The surface this binder covers is a patch of strands and loops where acidic and basic side chains sit close together, with prolines and a few greasy residues between them. It belongs to an acyltransferase from Micrococcales, and the sequence shown may be only one domain of it. The binder is an antibody Fv, a heavy-chain and a light-chain variable domain. Every structure and every outcome described here comes from computation; nothing was measured in a laboratory.

Target sequence: MERGVVVGDRSWVNYGAFIERGTTIGNGVAIGPNATICTATHEFGPEDARAGHTTKLPVTIEDGCWFGACVTVLPGVTIGRGCVIAAGALVRQDCEPNGLYAGVPARRVRDLD

Starting design: VH: QVQLQQSGDDLVKPGASVKLSCKASGYSITSYSMDWIKQRPGQGLEWIGRIYFYDGYTYYNEIFKGKATLTVDISSSTAYIQLSSLSSEDSAVYFCARKDLSDYALDYWGQGTSVTVSS VL: DIQMTQSPASLSASVGETVTITCRTSGDSYFQLAWYQQKQGKSPQLLVYNADDLADGVPSRFSGSGSVTQYTLKISSLQPEDFGNYYCQHGKLRSATFGGGTKVEIK

Predicted starting complex, target first:
Amino acid sequence: MERGVVVGDRSWVNYGAFIERGTTIGNGVAIGPNATICTATHEFGPEDARAGHTTKLPVTIEDGCWFGACVTVLPGVTIGRGCVIAAGALVRQDCEPNGLYAGVPARRVRDLD
Amino acid sequence: QVQLQQSGDDLVKPGASVKLSCKASGYSITSYSMDWIKQRPGQGLEWIGRIYFYDGYTYYNEIFKGKATLTVDISSSTAYIQLSSLSSEDSAVYFCARKDLSDYALDYWGQGTSVTVSS
Amino acid sequence: DIQMTQSPASLSASVGETVTITCRTSGDSYFQLAWYQQKQGKSPQLLVYNADDLADGVPSRFSGSGSVTQYTLKISSLQPEDFGNYYCQHGKLRSATFGGGTKVEIK
Repeated sequence: MERGVVVGDRSWVNYGAFIERGTTIGNGVAIGPNATICTATHEFGPEDARAGHTTKLPVTIEDGCWFGACVTVLPGVTIGRGCVIAAGALVRQDCEPNGLYAGVPARRVRDLD
Repeated sequence: QVQLQQSGDDLVKPGASVKLSCKASGYSITSYSMDWIKQRPGQGLEWIGRIYFYDGYTYYNEIFKGKATLTVDISSSTAYIQLSSLSSEDSAVYFCARKDLSDYALDYWGQGTSVTVSS
Repeated sequence: DIQMTQSPASLSASVGETVTITCRTSGDSYFQLAWYQQKQGKSPQLLVYNADDLADGVPSRFSGSGSVTQYTLKISSLQPEDFGNYYCQHGKLRSATFGGGTKVEIK
């Protein structure tokens, strides 16, 4: 986990997680092993150098979320409060609160209480 | 049939408040949120805020904080917007629109309520 | 804070023509973009969500596409019922932003 990542009370980040600067993690969040949370990406460049100039988009994980192992979160995503992100999911869009999200790309599978 | 039935148009005096309603029917309201959108005559669309029926939680466009207050009544399946300290800039059509919890799109819109602030 | 630049502000076209409307975002939107049609005096109606998915009942002559910061709505073979205003919208959990709109008029 990079220096300067903000982590709220009662939250834990399991072994092997890669979490870039610009990520804010709320209270009561549990992040499974080997999670990858990215805040940096690139504009498309020309054919001989596809990674163009760097852009940085913050990631926010709201309170009470639970990530399974090997979850990937792309730059600029906000994950709403009380979400469960299934193991191996690729989260490329914001997640509405109180949902179970799974798959590549992650989709809302069902509402949680 | 999904329906969002909004309250009737209002003519109000400057400095007053108005409360507009949006009654939802034909779907399970706890699986959706409700957005409110302002459109002044001849102008574009301006997002006011979002409210969830399940718990009343809200997000506001910063420019509408202090102007708009969003509430819901689950038992009547109705969302409300209260606009305070009305001025001529608040004369507009106000829409409610339903948002699917799986997408960031507004898939059904109410018919709109016209608020006119008389001078 | 995402800024949206929609262009053109207006265009004139004949029935049967193909037109393209563009939205640029100030940041990466990752397919969180929708398109709406609004006819005079009516409520907006959803055309496209997730940048390129057609909403139910929308004719296939409408298509959305996009890249990191630039998104387009294409209307192939314009019909009389397609004239009106078009808006893009970038959706976030805590906010939403509409483009300035594009008026499509009969030439």

Residues are numbered sequentially along each chain as shown, not by an antibody scheme. In the starting model, light-chain K92 and L93 meet target D94, heavy-chain L101 lies against target E96 and R108, and heavy-chain Y52 reaches target E96 and P97. This design is the first current lead. Each new design is compared with the current lead and replaces it only if predicted to be better.

Could you give me your best estimate of whether heavy-chain K99H plus heavy-chain Y104G, both in CDR-H3, strengthens, weakens or preserves binding to the target?

Result: Weakens, by this estimate, so the starting design stays the current lead. K99 had a salt bridge with target E96, while Y104 packed against target D94 and E96 and hydrogen-bonded to the backbone of D94. The new pose is too uncertain to read contacts from. Glycine has no side chain to replace the tyrosine's, which may be part of the cost, but the two substitutions are not separated.

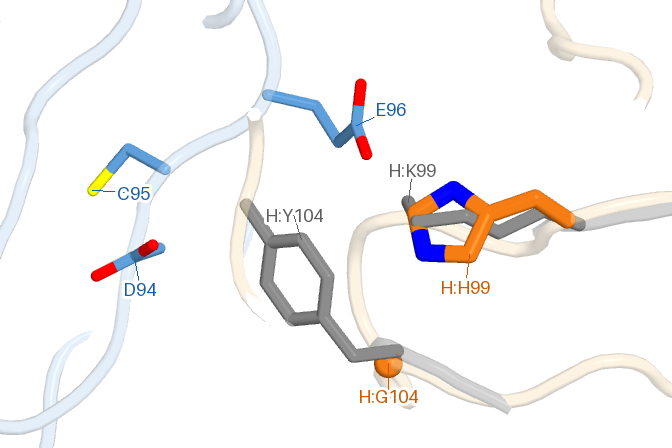
Heavy-chain Y104G and K99H near target D94, C95 and E96, with the old side chains gray, the new ones orange and the target's residues blue. These views use one predicted model apiece and draw its polar contacts as dashes; the text counts only contacts that most of the models share.

Does pairing heavy-chain L101F (CDR-H3) with light-chain Y30V (CDR-L1) reduce the binder's predicted affinity for the target?

Result: No, it is predicted to raise it, and both substitutions carry forward in the new current lead. F101 keeps L101's packing on target E96 and R108. Y30 had packed on target L74 and P75; V30 makes only slight contact with L57, P75, R92 and Q93. Elsewhere, light-chain Q32 gains a hydrogen bond to target D94, and S67 gains one to E43 along with packing on F44, while K92 loses its packing on D94. The larger, aromatic F101 may help, though the pair shares the credit.

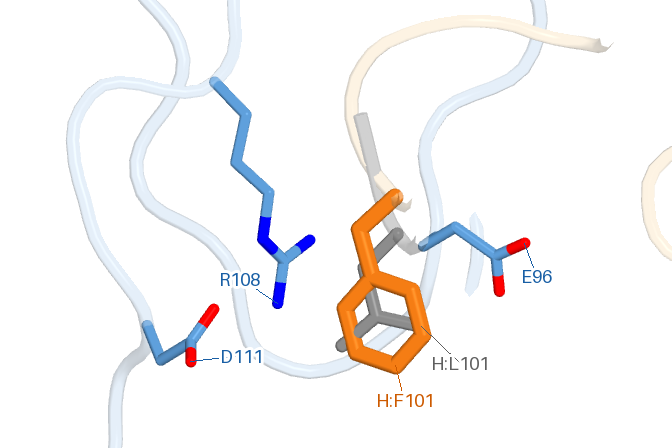
Heavy-chain L101F beside target E96, R108 and D111.

Choose one label for heavy-chain F101L together with heavy-chain S102D, neighbors in CDR-H3: beneficial, detrimental or neutral.

Result: Detrimental, by prediction, and the current lead is unchanged. F101 packed on target E96 and R108, but L101 now only grazes E96. S102 had made slight contact with R108; D102 lies loosely near Q93, R107 and R108, with no salt bridge modelled. The smaller, non-aromatic leucine probably fills this spot less well, although D102 changed with it.

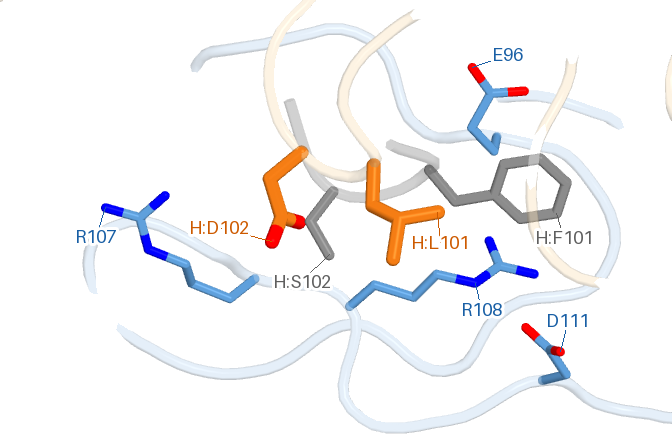
Heavy-chain F101L and S102D near target E96, R107, R108 and D111.

Can heavy-chain S102Y (CDR-H3) with light-chain L93K (CDR-L3) be regarded as beneficial for engagement of the target?

Result: No, it is predicted to be strongly detrimental, and the current lead stands. L93 packed on target T78, D94 and E96, and its backbone hydrogen-bonded to D94. S102 touched R108 only lightly. The variant's placement is not reliable enough to say what replaces these contacts. Trading greasy leucine for charged lysine is a plausible cause, but tyrosine at 102 could also contribute.

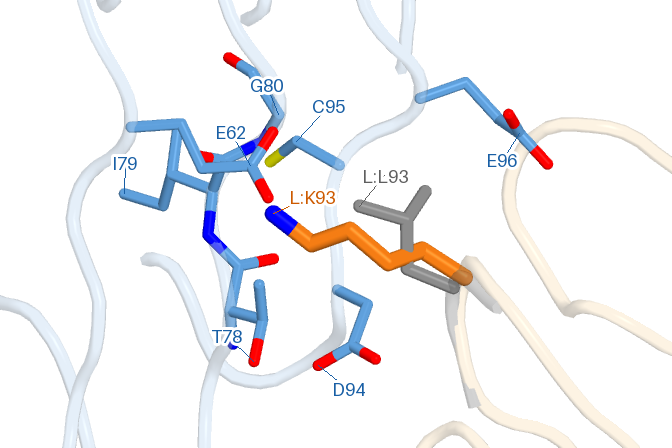
Light-chain L93K near target E62, T78, I79, G80, D94, C95 and E96.

Is the variant with heavy-chain F101L (CDR-H3) and light-chain S29A (CDR-L1) a weaker or stronger partner for the target?

Result: Weaker, it appears from the model, so neither substitution is kept. L101 still packs on target E96 and R108, so the contacts at that position do not explain the drop. A29 loses S29's packing on target G76. Light-chain Q32 also loses its side-chain hydrogen bond to D94 and its packing there, and N50 loses its hydrogen bond to Q93. New packing by heavy-chain Y52 on P97, Y57 on R81 and light-chain V30 on R92 does not make up for this in the prediction.

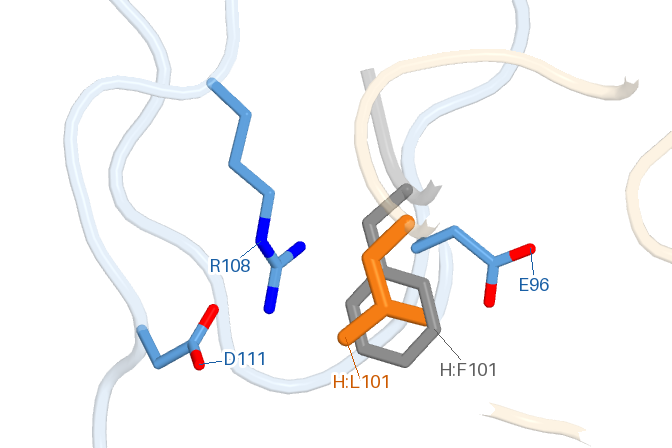
Heavy-chain F101L near target E96, R108 and D111.

Tell me if heavy-chain F101L (CDR-H3) combined with light-chain V30F (CDR-L1) compromises predicted binding.

Result: Yes, binding is predicted to be compromised, and the current lead holds. L101 again keeps the packing on target E96 and R108. F30, though larger than V30, has no lasting contact with the target, and light-chain V68 loses its packing on T41. Heavy-chain Y57 gains packing on R81, light-chain K92 on D94 and L93 on P97, so the contacts alone do not account for the result.

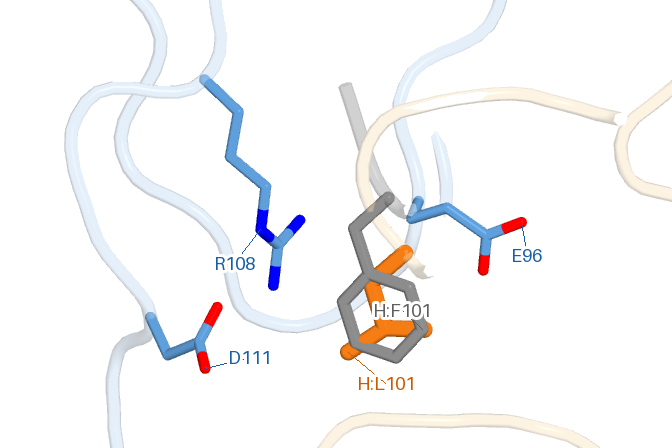
Heavy-chain F101L near target E96, R108 and D111, in the design that also has light-chain V30F.

Could you give me your best estimate of whether heavy-chain Y104K (CDR-H3) and light-chain S29T (CDR-L1) together strengthen, weaken or preserve binding to the target?

Result: They preserve it, by this estimate, and with no gain the current lead stays. Y104 packed on target D94 and S29 on G76; neither replacement holds a steady contact. Light-chain S67 also gives up its contacts with E43 and F44, and Q32 its side-chain bond to D94. In exchange, heavy-chain Y52 packs on P97, Y57 packs on R81 and Y59 hydrogen-bonds to E62. Those gains may offset the losses.

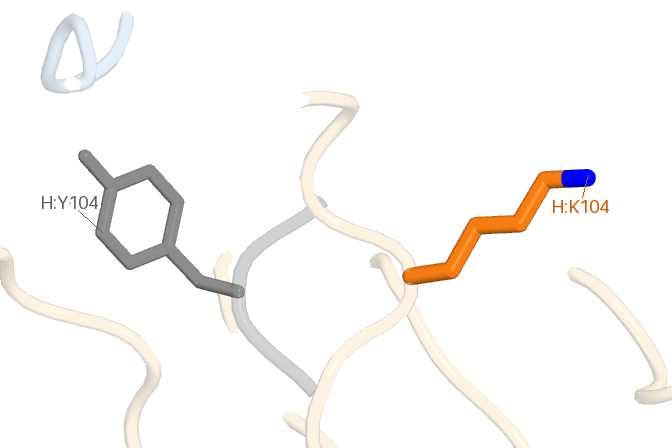
Heavy-chain Y104K, with no target residue close enough to be drawn.

Does changing two CDR-L1 residues, light-chain D28V and light-chain F31I, reduce the binder's predicted affinity for the target?

Result: Yes, it is predicted to reduce it, so D28 and F31 remain. The whole pose shifts. V28 brushes target T41, H42, E43, T55 and L57, where D28 had lightly touched L57, P58, P75 and G76. I31 still packs on R92 but loses F31's backbone hydrogen bond to Q93. Heavy-chain S31 loses its bond to D111, and light-chain Q32 loses its bonds to D94. With so much moving at once, the contacts do not show which substitution is responsible.

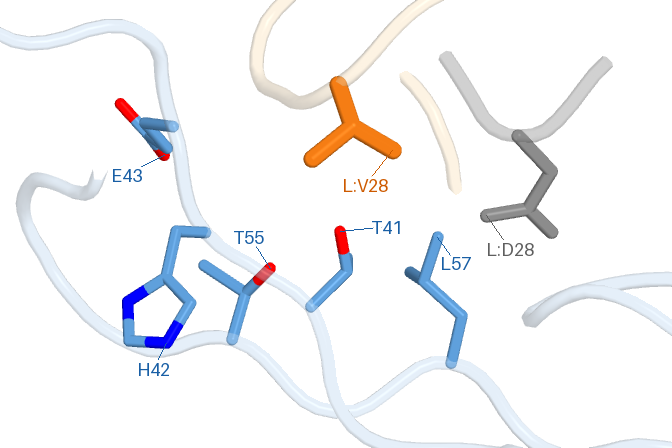
Light-chain D28V near target T41, H42, E43, T55 and L57.

Choose one label for heavy-chain F101Y with heavy-chain Y104R, both in CDR-H3: beneficial, detrimental or neutral.

Result: Detrimental, as modelled, and the current lead is unchanged. Y101 keeps the packing on target E96 and R108, while R104 loses Y104's packing on D94. Light-chain S67 and V68 also lose packing, on F44 and T55. Heavy-chain Y52, Y57 and Y59 gain contacts with P97, R81 and E62. The hydroxyl that tyrosine adds at 101 may be unwelcome, but this design cannot separate it from Y104R.

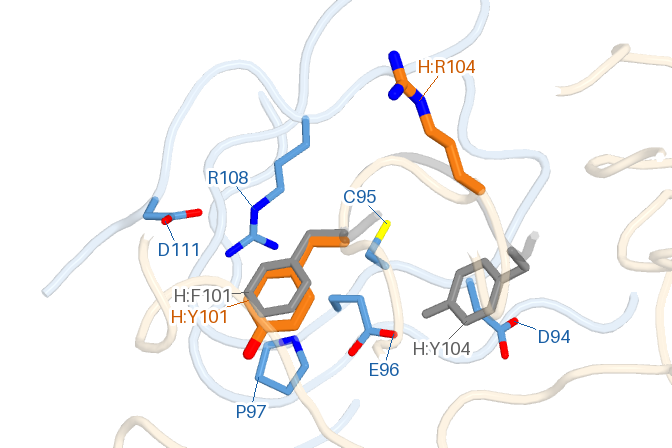
Heavy-chain F101Y and Y104R near target D94, C95, E96, P97, R108 and D111.

Can the trio of heavy-chain Y52H (CDR-H2), light-chain S29Y (CDR-L1) and light-chain K92Y (CDR-L3) be regarded as beneficial for engagement of the target?

Result: No, it is predicted to be strongly detrimental, and none of the three is kept. Y52 packed on and hydrogen-bonded to target E96, S29 packed on G76, and K92 joined a salt bridge with D94 to a hydrogen bond with the backbone of G76. No trustworthy contacts can be read for the replacements. Tyrosine cannot supply lysine's positive charge opposite D94, a likely part of the loss, though the other two may add to it.

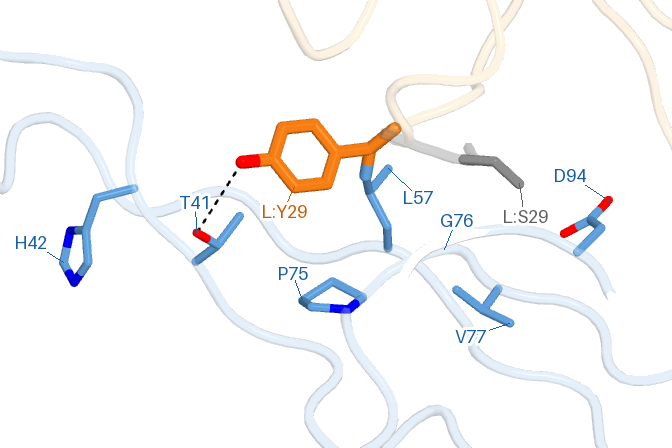
Light-chain S29Y near target T41, H42, L57, P75, G76, V77 and D94.

Is the variant with heavy-chain F101L (CDR-H3), light-chain K92H and light-chain L93K (both CDR-L3) a weaker or stronger partner for the target?

Result: Much weaker, it appears from the prediction, and the current lead stays. At stake are F101's packing on target E96 and R108, K92's links to G76 and D94, and L93's packing on T78, D94 and E96. The model places the variant too poorly to show what survives. Histidine is usually uncharged, so it is a poor stand-in for lysine beside D94, but the three effects cannot be divided.

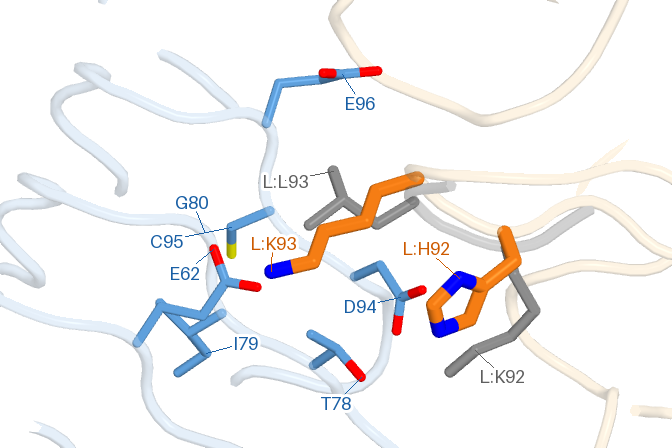
Light-chain L93K and K92H near target E62, T78, I79, G80, D94, C95 and E96.

Tell me if heavy-chain Y54R (CDR-H2), light-chain K92Y and light-chain L93S (both CDR-L3) together compromise predicted binding.

Result: Yes, binding is predicted to be badly compromised, and all three are dropped. Y54 had only light contact with target R81 and P97, whereas K92 and L93 were firmly engaged with G76, T78, D94 and E96. The new contacts cannot be read with confidence. Losing lysine's charge and leucine's greasy bulk side by side is the likelier cause, without clearing Y54R.

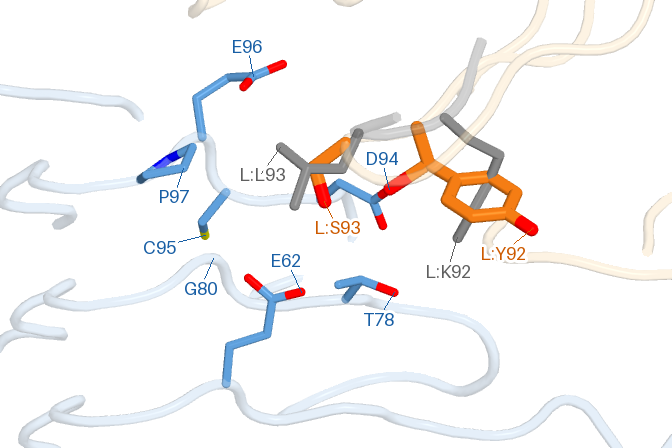
Light-chain L93S and K92Y near target E62, T78, G80, D94, C95, E96 and P97.

Could you give me your best estimate of whether heavy-chain Y104R (CDR-H3) with light-chain G91S (CDR-L3) strengthens, weakens or preserves binding to the target?

Result: Preserves it, by this estimate, so the current lead is not replaced. R104 packs on target D94 and E96, where Y104 packed on D94 alone; arginine's positive charge plausibly suits these acids. Position 91 has no steady contact before or after. Light-chain S67 and V68 lose contacts with E43, F44 and T41, while heavy-chain Y52, Y57 and Y59 again gain contacts with P97, R81 and E62.

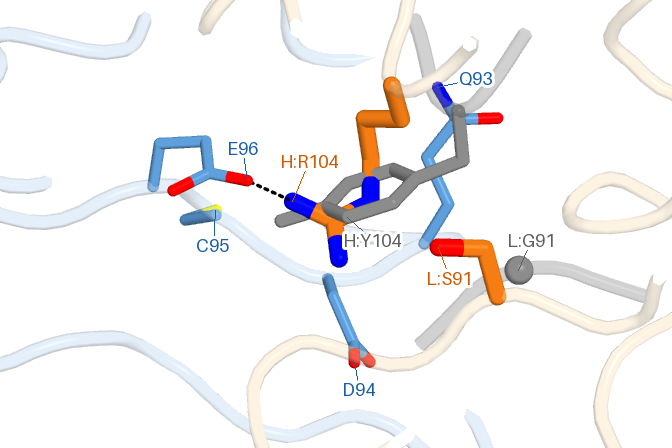
Heavy-chain Y104R and light-chain G91S near target Q93, D94, C95 and E96.

Does joining heavy-chain F101Y (CDR-H3) to light-chain K92T (CDR-L3) reduce the binder's predicted affinity for the target?

Result: Yes, by a wide margin in the prediction, and the current lead stays. Y101 still packs on target E96 and R108. T92, however, only skims D94, and K92's salt bridge there and its hydrogen bond to the backbone of G76 are gone. Threonine is short and uncharged, which probably explains much of the fall, though F101Y may add to it.

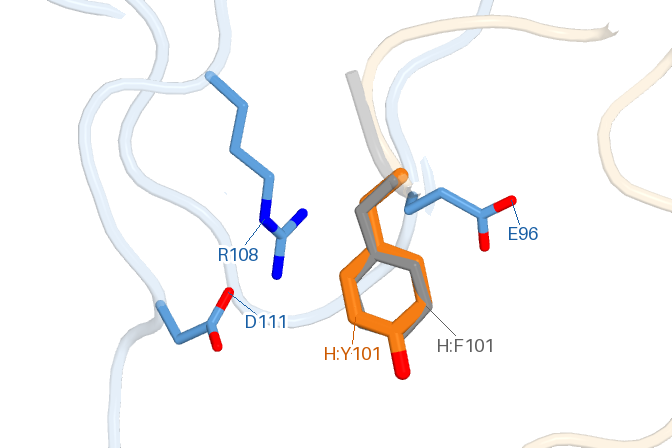
Heavy-chain F101Y near target E96, R108 and D111.

Choose one label for the heavy-chain trio S31T (CDR-H1), F101I and S102G (both CDR-H3): beneficial, detrimental or neutral.

Result: Strongly detrimental, by prediction, and nothing is carried forward. S31 hydrogen-bonded to target D111, F101 packed on E96 and R108, and S102 lightly touched R108. The variant's pose is too doubtful to compare. Isoleucine lacks phenylalanine's aromatic ring, a possible cause, but three changes came together.

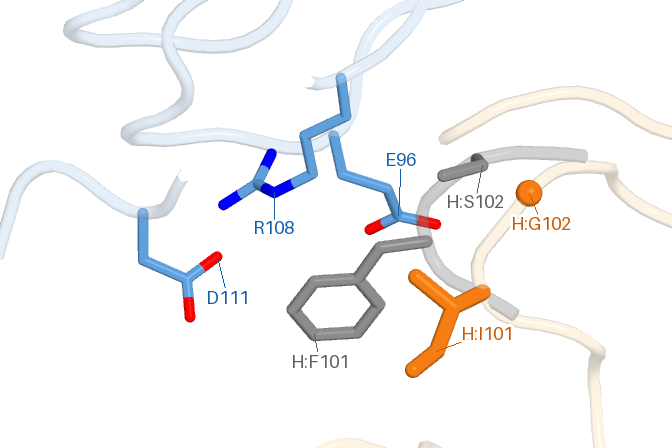
Heavy-chain F101I and S102G near target E96, R108 and D111.

Can heavy-chain D55I (CDR-H2) with light-chain F31Y (CDR-L1) be regarded as beneficial for engagement of the target?

Result: Yes, it is predicted to be beneficial, and both substitutions enter the new current lead. I55 gives up D55's salt bridge with target R81 and makes no steady contact. Y31 keeps the packing on R92 but not the backbone hydrogen bond to Q93. The one listed gain is a hydrogen bond from the backbone of heavy-chain S102 to Q93, so the contacts do not fully explain the improvement.

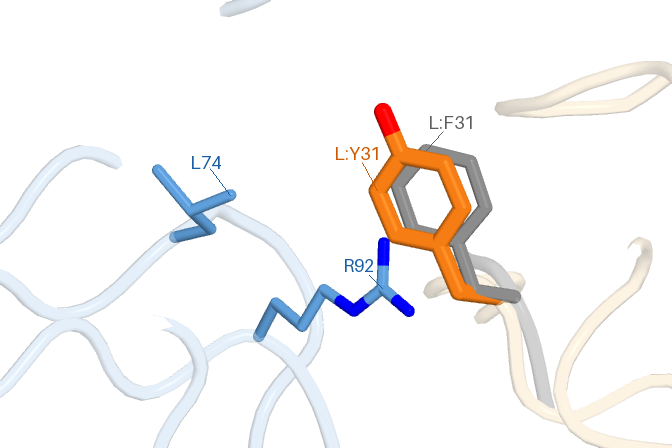
Light-chain F31Y near target L74 and R92.

Is the variant with heavy-chain S33G (CDR-H1), heavy-chain S102D (CDR-H3) and light-chain Y31F (CDR-L1) a weaker or stronger partner for the target?

Result: Stronger, it appears from the model, and all three are kept, which returns light-chain 31 to its original phenylalanine. D102 retains the backbone hydrogen bond to target Q93 and adds a salt bridge with R107, packing on it, and a hydrogen bond to the backbone of R108. F31 still packs on R92, and position 33 has no steady contact either way. Heavy-chain Y57 now reaches P97 and N98 and Y59 bonds to E96, while K99 loses its salt bridge with E96. The new pairing of opposite charges at 102 is a likely contributor, not a proven one.

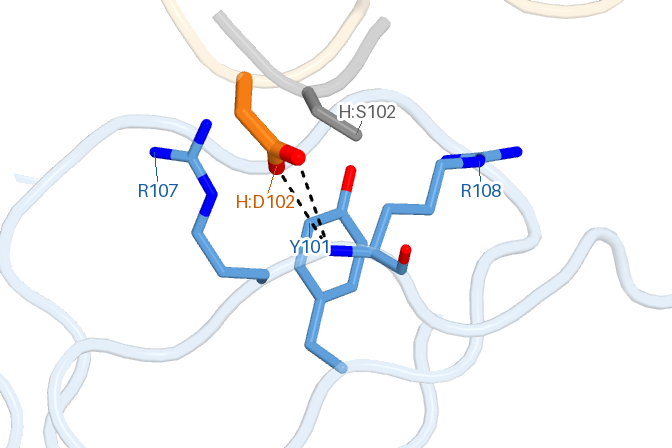
Heavy-chain S102D near target Y101, R107 and R108.

This last design is the best overall, predicted to be far better than the start, with moderate confidence in its modelled interface. It differs by heavy-chain S33G, D55I, L101F and S102D and light-chain Y30V.

Final design: VH: QVQLQQSGDDLVKPGASVKLSCKASGYSITSYGMDWIKQRPGQGLEWIGRIYFYIGYTYYNEIFKGKATLTVDISSSTAYIQLSSLSSEDSAVYFCARKDFDDYALDYWGQGTSVTVSS VL: DIQMTQSPASLSASVGETVTITCRTSGDSVFQLAWYQQKQGKSPQLLVYNADDLADGVPSRFSGSGSVTQYTLKISSLQPEDFGNYYCQHGKLRSATFGGGTKVEIK

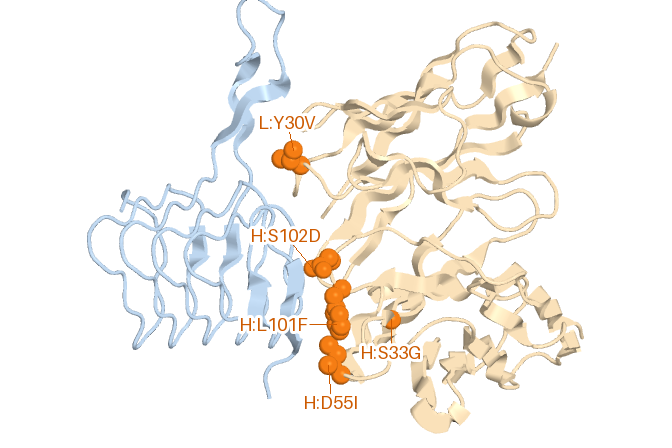
The whole final complex, target pale blue and binder pale orange, with the side chains that differ from the start as orange spheres.

What does this target want from a binder? The predictions favor a positive, long side chain at light-chain 92, facing target D94 and G76: tyrosine, histidine and threonine all came with large predicted losses. Next to it, light-chain 93 favors greasy leucine against T78, D94 and E96; lysine and serine fared very badly. These changes always had company, so the size of each effect is uncertain.

At heavy-chain 101, facing E96 and R108, phenylalanine is favored. Designs with leucine, isoleucine or tyrosine there all ranked below the lead, even when the packing looked intact. At heavy-chain 102, an acid looks useful when it can pair with R107; beside L101 it formed no such bridge, and that design fell back. Heavy-chain 104 is more forgiving: lysine and arginine each appeared in a design predicted to hold level, while glycine appeared only in a weaker one.

Light-chain 31 favors an aromatic ring against R92, since both phenylalanine and tyrosine occur in improved designs. Heavy-chain 55 does not seem to need its acid, despite the lost bridge to R81. Heavy-chain Y52, Y57 and Y59 line E96, P97 and N98 in the final model, but only Y52 was varied, and never alone. The predictions therefore advise against stripping the charge from light-chain 92, the greasy bulk from light-chain 93 or the phenylalanine from heavy-chain 101, and against judging a substitution by its number of contacts alone.